User: How does this antibody Fv sit on its target, small nuclear ribonucleoprotein Sm D2 from Taphrinomycotina?

Target: MADLVNKPKGELTEAELARLEEYEFSSGPLSVLQQAVKNHDQVLINCRNNKKLLARVKAFDRHSNMVLENVKEMWTERRKTSSGKKGKPINRDRFISKMFLRGDGVVLVVRIPS

Starting design: VH: EVQLQQSGPELEKPGASVKISCMASGYDFTNYLMNWVKQSNGKSLEWIGNILPDIDLIRYNQKFKDKATLTVDKSSSTAYMQLKSLTSEDSAVYYCARRELERNPPSNPEYWGQGTSVTVSS VL: DIVMTQSPATLSVTPGDRVSLSCRASQSIDNNLHWYQQKSHESPRLLIKYTLNSGIPSRFSGSGSGSDFTLSINSVEPEDVGVYYCQNPKVLPTTFGSGTKLEIK

Computed backbone of the complex, before any changes:
Amino acid sequence: MADLVNKPKGELTEAELARLEEYEFSSGPLSVLQQAVKNHDQVLINCRNNKKLLARVKAFDRHSNMVLENVKEMWTERRKTSSGKKGKPINRDRFISKMFLRGDGVVLVVRIPS
Amino acid sequence: EVQLQQSGPELEKPGASVKISCMASGYDFTNYLMNWVKQSNGKSLEWIGNILPDIDLIRYNQKFKDKATLTVDKSSSTAYMQLKSLTSEDSAVYYCARRELERNPPSNPEYWGQGTSVTVSS
Amino acid sequence: DIVMTQSPATLSVTPGDRVSLSCRASQSIDNNLHWYQQKSHESPRLLIKYTLNSGIPSRFSGSGSGSDFTLSINSVEPEDVGVYYCQNPKVLPTTFGSGTKLEIK
């Protein structure tokens, strides 16, 4: 496996590319998502728009683009009072039955283990 | 350094309630699961439930759903477990344990409190 | 609930022995198994987490998949005395085995 990781991808056979991809998904940085799909675990996703998603991952790719199901989208709002001071934070959420999430909007993905 | 400091031993009568605390230090309290585990007779281990303070996600073992209540105080980084309607079967050592969320890349550390002995006299 | 069955209940050994502790799940948990060590008057300690052995002596190793798992100690030392628990971490409620007590003769 180390030899395949160090070769340019243009020099790999189709079989070698398949083995490299399996390695990247099973033991590389994307293993969190692969385990979440395999085990049907919920994940918590911090997004760049300061929203958090509690969801199950139906599918993903190597760029962290994701198809999510049963999504609880969560965020915190602060409203200014009539005096201009920040009010107390208000936690909001909404349910999204299915959504696509672009990988470039992802800051952090954690798997919530059983 | 990560530490979980639990409250001291409890001696209670049947029918009473007890609230065990687990004060966390050395890490960001809100971003990790806090688990609670019961150990009976110094050997049987049973998972009670967990709580993720960041989003108030609480999961219970169905066996303990009507016995235990899990809460947190984020400002003091303290997790609590309340046991109600105590019986002699609730006599045990109770542990809090921090379980890391699975991340990218993976991390493995798991930390346990020292345990809290609860004794229910007849 | 997934029942975790450990054997033997007690294992008496001499330092230097190679030993194996067995754990069987009532249904497949793939390779999702944790091993804990608990010494007298201490909290449990995570020893092995499915594919990673972090911060533990190299003499400990875990093997198995599906429903049958083994913790191996290739040369028992006196400080290894204690109770060893397996755990199903995969499906809620997470469950523990009844434990194997390791003793030195």

Reply: All structures and binding effects here are computed and would need experimental confirmation. Numbering is sequential along each chain; H: marks the heavy chain, L: the light, and unprefixed residues are the target's.

H:Ile55 rests on Leu44, Leu54 and Met74, beside a salt bridge from H:Asp54 to Lys52. CDR-H3 runs along Val110 and Arg111, while CDR-L3 meets the terminal Ser114.

User: H:Pro106 in CDR-H3 has no steady contact, and L:Pro89 grazes Ser114. Would binding suffer with H:P106I + L:P89R?

Reply: No, predicted binding improves greatly, and this mutant becomes the parent. L:Arg89 hydrogen-bonds to Ser114's backbone, while H:Ile106 makes no steady contact. H:Leu33 gains Ile112, L:Asn32 bonds to Asn39, and L:Thr94 meets Ser114. Arginine may suit the chain's acidic end, though neither substitution is isolated.

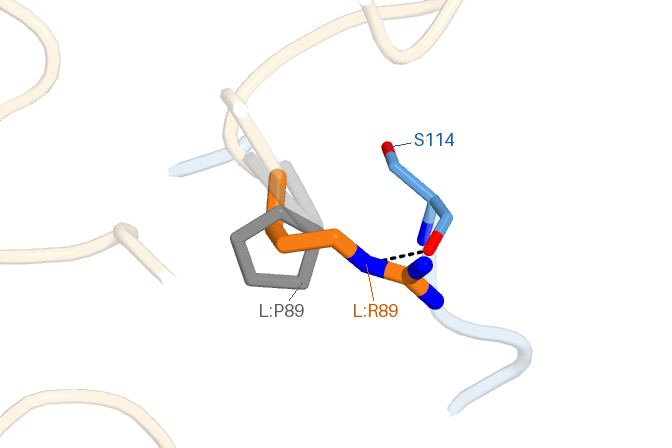
L:P89R beside Ser114, with the old side chain gray, the new one orange and the target blue. Dashes in these pictures mark polar contacts in a single prediction; a bond that most other predictions lack is treated as absent in the text.

User: H:Leu33 in CDR-H1 touches Ile112 and Pro113, and H:Ile55 covers its hydrophobic patch. Is H:L33I + H:I55M neutral?

Reply: No, it is predicted to be very detrimental. No reliable pose emerges. Both residues stay hydrophobic, so shape may matter.

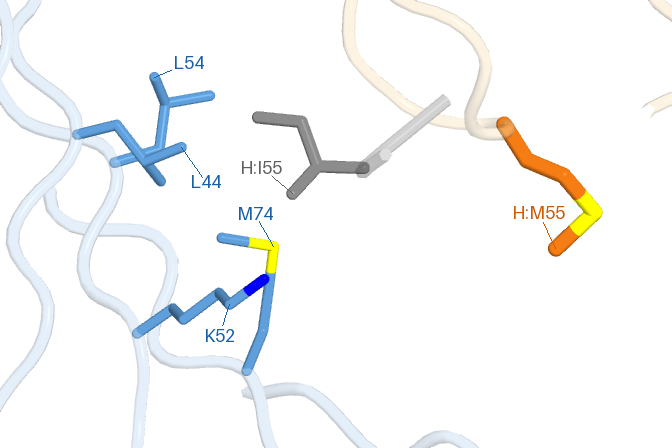
H:I55M laid onto the parent's pose, near Leu44, Lys52, Leu54 and Met74.

User: H:Arg103 lies against Val110, and L:Lys90's backbone bonds to Ser114. Does H:R103I + L:K90L hold on as well as the parent?

Reply: No, less well in the model. L:Leu90 keeps the bond, but H:Ile103 only brushes Val32 and Val110, perhaps lacking arginine's reach.

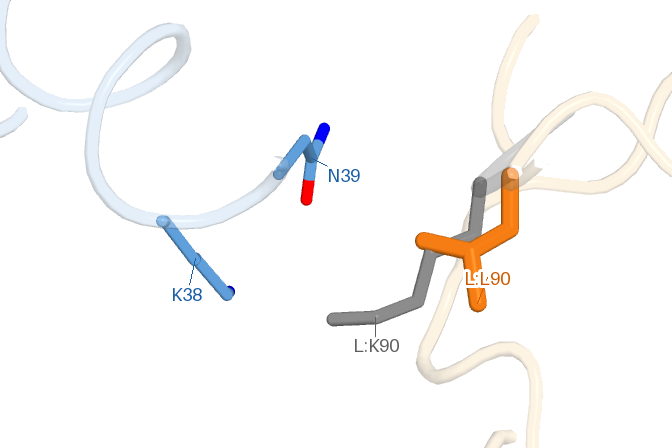
L:K90L near Lys38 and Asn39.

User: H:Arg99 touches Pro113 and bonds to Ser114's backbone, close to Arg111's like charge. H:Glu102 touches Pro113 and Arg111, holding the latter by salt bridge and backbone bond. Does H:R99Q + H:E102G bind more firmly?

Reply: Yes, more firmly by prediction, making it the parent. Both hydrogen bonds survive, but the salt bridge goes. The pose shifts, losing packing on Ile112 and bringing H:Arg103 near Arg111. Relieving repulsion at H:99 may outweigh these costs.

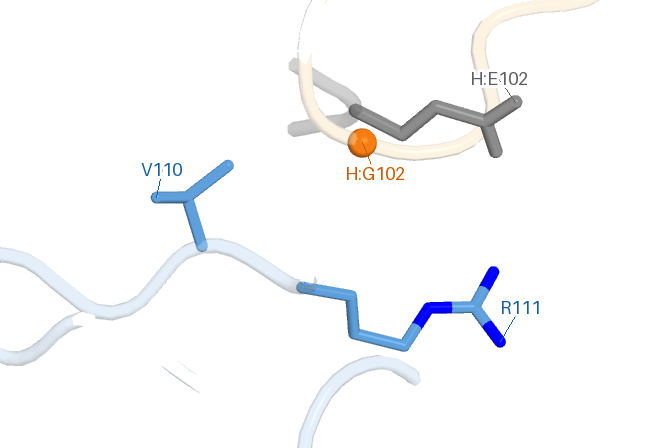
H:E102G near Val110 and Arg111, with the old binder laid onto the new pose.

User: H:Leu52 skims Leu44 and Ile112, and H:Ile106 has no steady contact. Categorise H:L52V + H:I106L: affinity-enhancing, reducing or neutral.

Reply: Affinity-reducing, as computed, so the parent stays. Neither new residue makes steady contact, and H:Leu101 regains Ile112 in a shifted pose. The contacts don't clearly explain the loss.

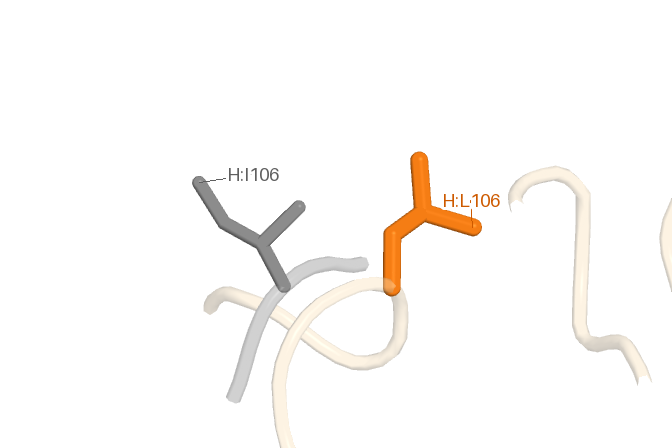
H:I106L, with the old binder laid onto the new pose and no target residue close enough to draw.

User: H:Leu33 now rests on Pro113 alone, and H:Ile106 still lacks a steady partner. Is H:L33F + H:I106W better or worse?

Reply: Far worse, the model suggests. It finds no dependable pose, possibly because the aromatic rings crowd the loops.

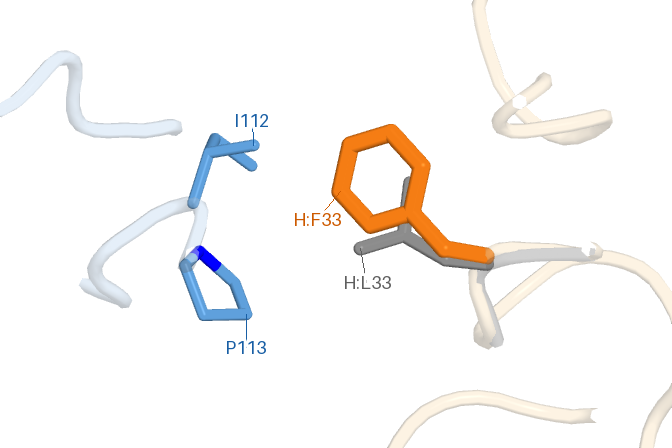
H:L33F laid onto the parent's pose, near Ile112 and Pro113.

User: H:Gln99 bonds to Ser114's backbone, while L:Asn31 has no steady contact. Would binding suffer with H:Q99R + L:N31L?

Reply: Yes, it is expected to. H:Arg99 keeps the bond and touches Pro113, and a pose shift restores packing on Ile112, so the contacts don't explain it. The result fits a preference for glutamine, though L:Leu31, also without steady contact, could be responsible.

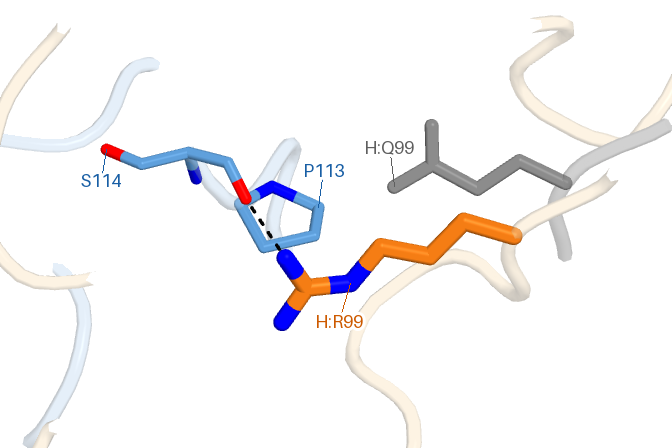
H:Q99R beside Pro113 and Ser114.

User: H:Asp54 pairs with Lys52, and L:Arg89 bonds to Ser114's backbone. Is H:D54K + L:R89S neutral?

Reply: No, it is computed to be severely detrimental. No pose is trustworthy. Lysine would face a like charge, and serine is probably too short to replace arginine.

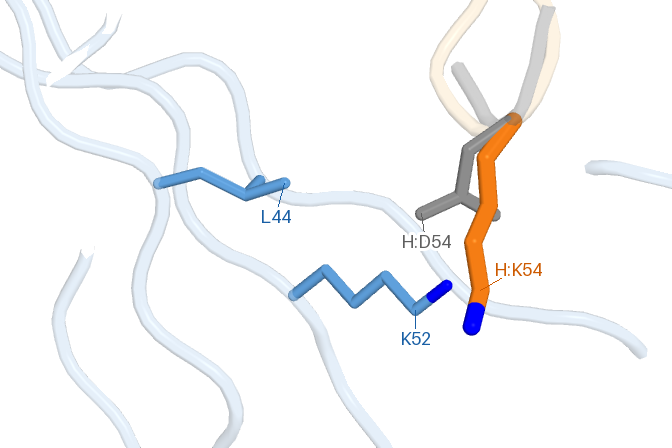
H:D54K laid onto the parent's pose, near Leu44 and Lys52.

User: H:Arg59 in CDR-H2 bonds to Pro113's backbone, and L:Leu52 has no steady contact. Does H:R59E + L:L52Y hold on as well?

Reply: No, far less well by prediction. The model cannot place it with confidence. Glutamate cannot donate a hydrogen bond to proline's carbonyl, a plausible cause, though the tyrosine may contribute.

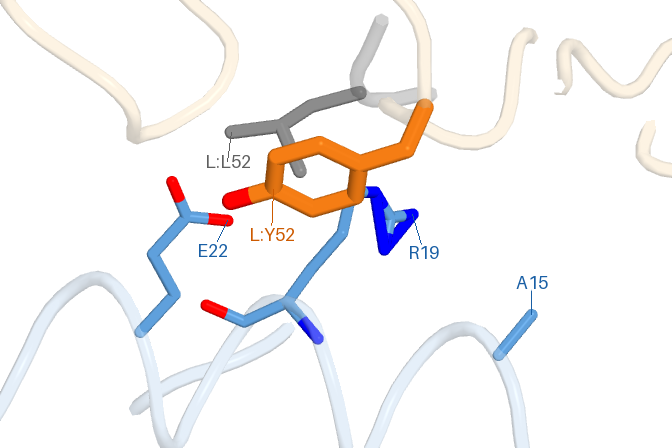
L:L52Y laid onto the parent's pose, near Ala15, Arg19 and Glu22.

User: H:Leu33 leans on Pro113, which H:Glu100 just brushes. Does H:L33I + H:E100L bind more firmly?

Reply: No, less firmly in the model. The pose shifts but both contacts persist, leaving the cause unclear. Isoleucine at H:33 can evidently keep a pose, which casts some suspicion on H:I55M in the earlier pair.

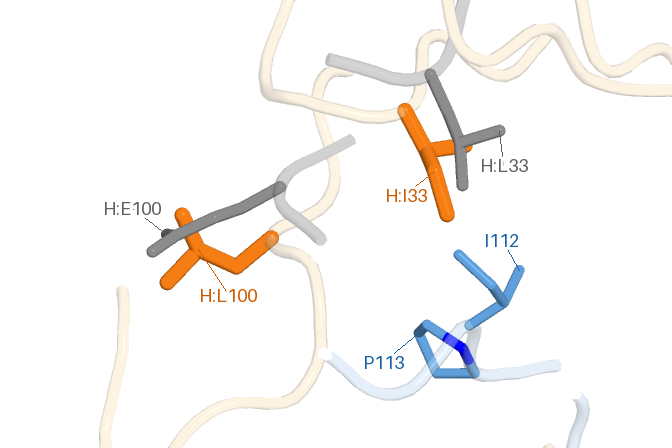
H:L33I + H:E100L beside Ile112 and Pro113.

User: H:Asp54 has its Lys52 salt bridge, and H:Arg103 sits near the positive Arg111. How would you categorise H:D54K + H:R103F?

Reply: Affinity-reducing, by prediction. In a shifted pose, H:Phe103 lies against Arg111 and L:Asp30 pairs with Lys38, but H:Lys54 hardly reaches Lys52. The lost salt bridge likely outweighs the gains.

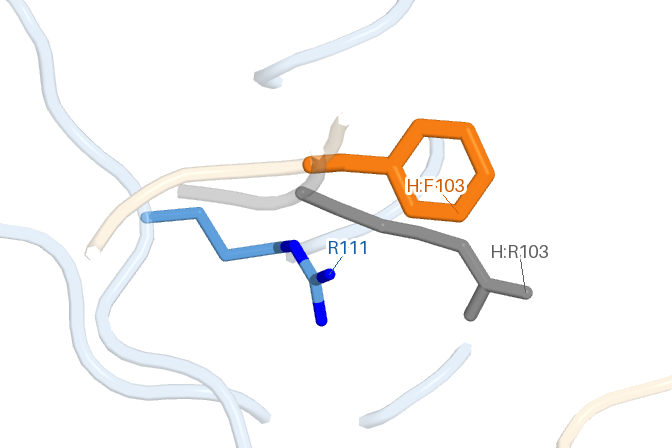
H:R103F beside Arg111.

User: H:Asp54 pairs with Lys52, and L:Thr94 rests on Ser114. Is H:D54Y + L:T94N better or worse?

Reply: Worse, as modelled. H:Tyr54 contacts Leu44 and Lys52 without a salt bridge, and L:Asn94 only grazes Ser114. Extra packing seems a poor replacement for the charge pair.

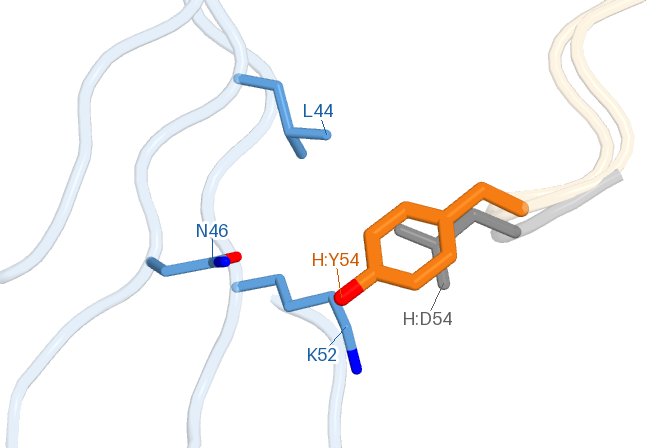
H:D54Y near Leu44, Asn46 and Lys52.

User: H:Glu100 skims Pro113, and L:Arg89 bonds to Ser114's backbone. Would binding suffer with H:E100L + L:R89H?

Reply: Yes, predicted binding suffers greatly. Both contacts remain, but the pose shifts and L:Thr94 loses Ser114. Arginine's charge or length may matter beyond its hydrogen bond, though H:E100L appears in another weaker mutant too.

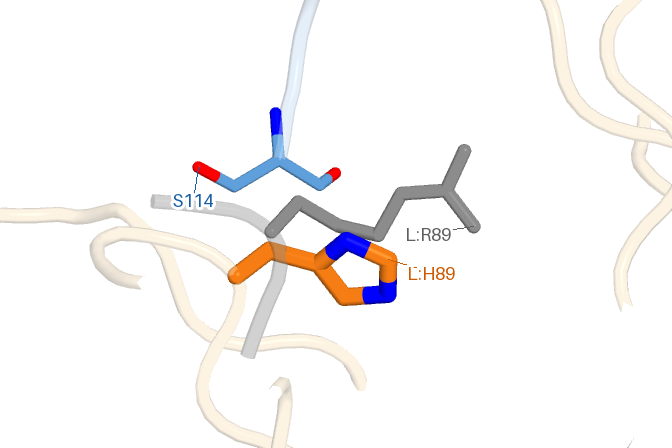
L:R89H beside Ser114.

User: H:Leu101 touches Val110, and H:Gly102 bonds backbone to backbone with Arg111. Is H:L101V + H:G102E neutral?

Reply: No, it is predicted to be beneficial and becomes the parent. H:Val101 keeps Val110, while H:Glu102 keeps the backbone bond and restores the salt bridge. As the pose shifts, H:Leu33 and H:Leu57 regain Ile112, L:Asn32 bonds to Asn39, and H:Arg103 escapes Arg111's charge. This suggests the earlier gain came despite the glycine.

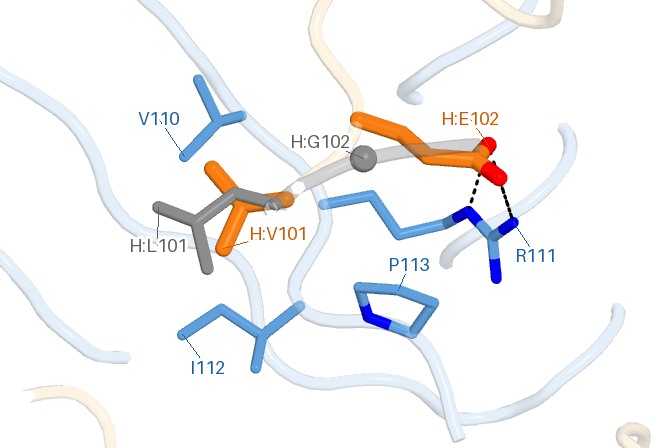
H:L101V + H:G102E along Val110, Arg111, Ile112 and Pro113.

User: Which design is best overall, and what does this target want?

Reply: That mutant, carrying H:R99Q + H:L101V + H:P106I + L:P89R, has a confidently modelled interface and far better predicted binding than the start.

Its sequence: VH: EVQLQQSGPELEKPGASVKISCMASGYDFTNYLMNWVKQSNGKSLEWIGNILPDIDLIRYNQKFKDKATLTVDKSSSTAYMQLKSLTSEDSAVYYCARQEVERNPISNPEYWGQGTSVTVSS VL: DIVMTQSPATLSVTPGDRVSLSCRASQSIDNNLHWYQQKSHESPRLLIKYTLNSGIPSRFSGSGSGSDFTLSINSVEPEDVGVYYCQNRKVLPTTFGSGTKLEIK

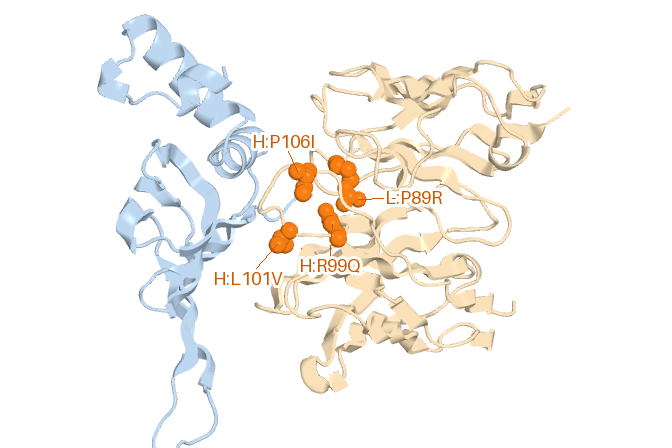
The whole final complex, with the target pale blue, the binder pale orange and changed side chains as orange spheres.

Although substitutions come only in pairs, the predictions favor acids at H:54 and H:102, facing Lys52 and Arg111. They favor aliphatic side chains at H:33, H:55, H:57 and H:101, covering the Leu44, Leu54 and Met74 patch plus Val110, Ile112 and Pro113, with H:Arg103 reaching Leu108 and Val110. The terminal backbone suits hydrogen-bond donors: arginine at H:59 and L:89, and neutral glutamine at H:99.

They disfavor positive charge at H:54, negative charge at H:59, shorter residues at L:89 and, more tentatively, reshaping H:Leu33 or H:Ile55, or putting leucine at H:100.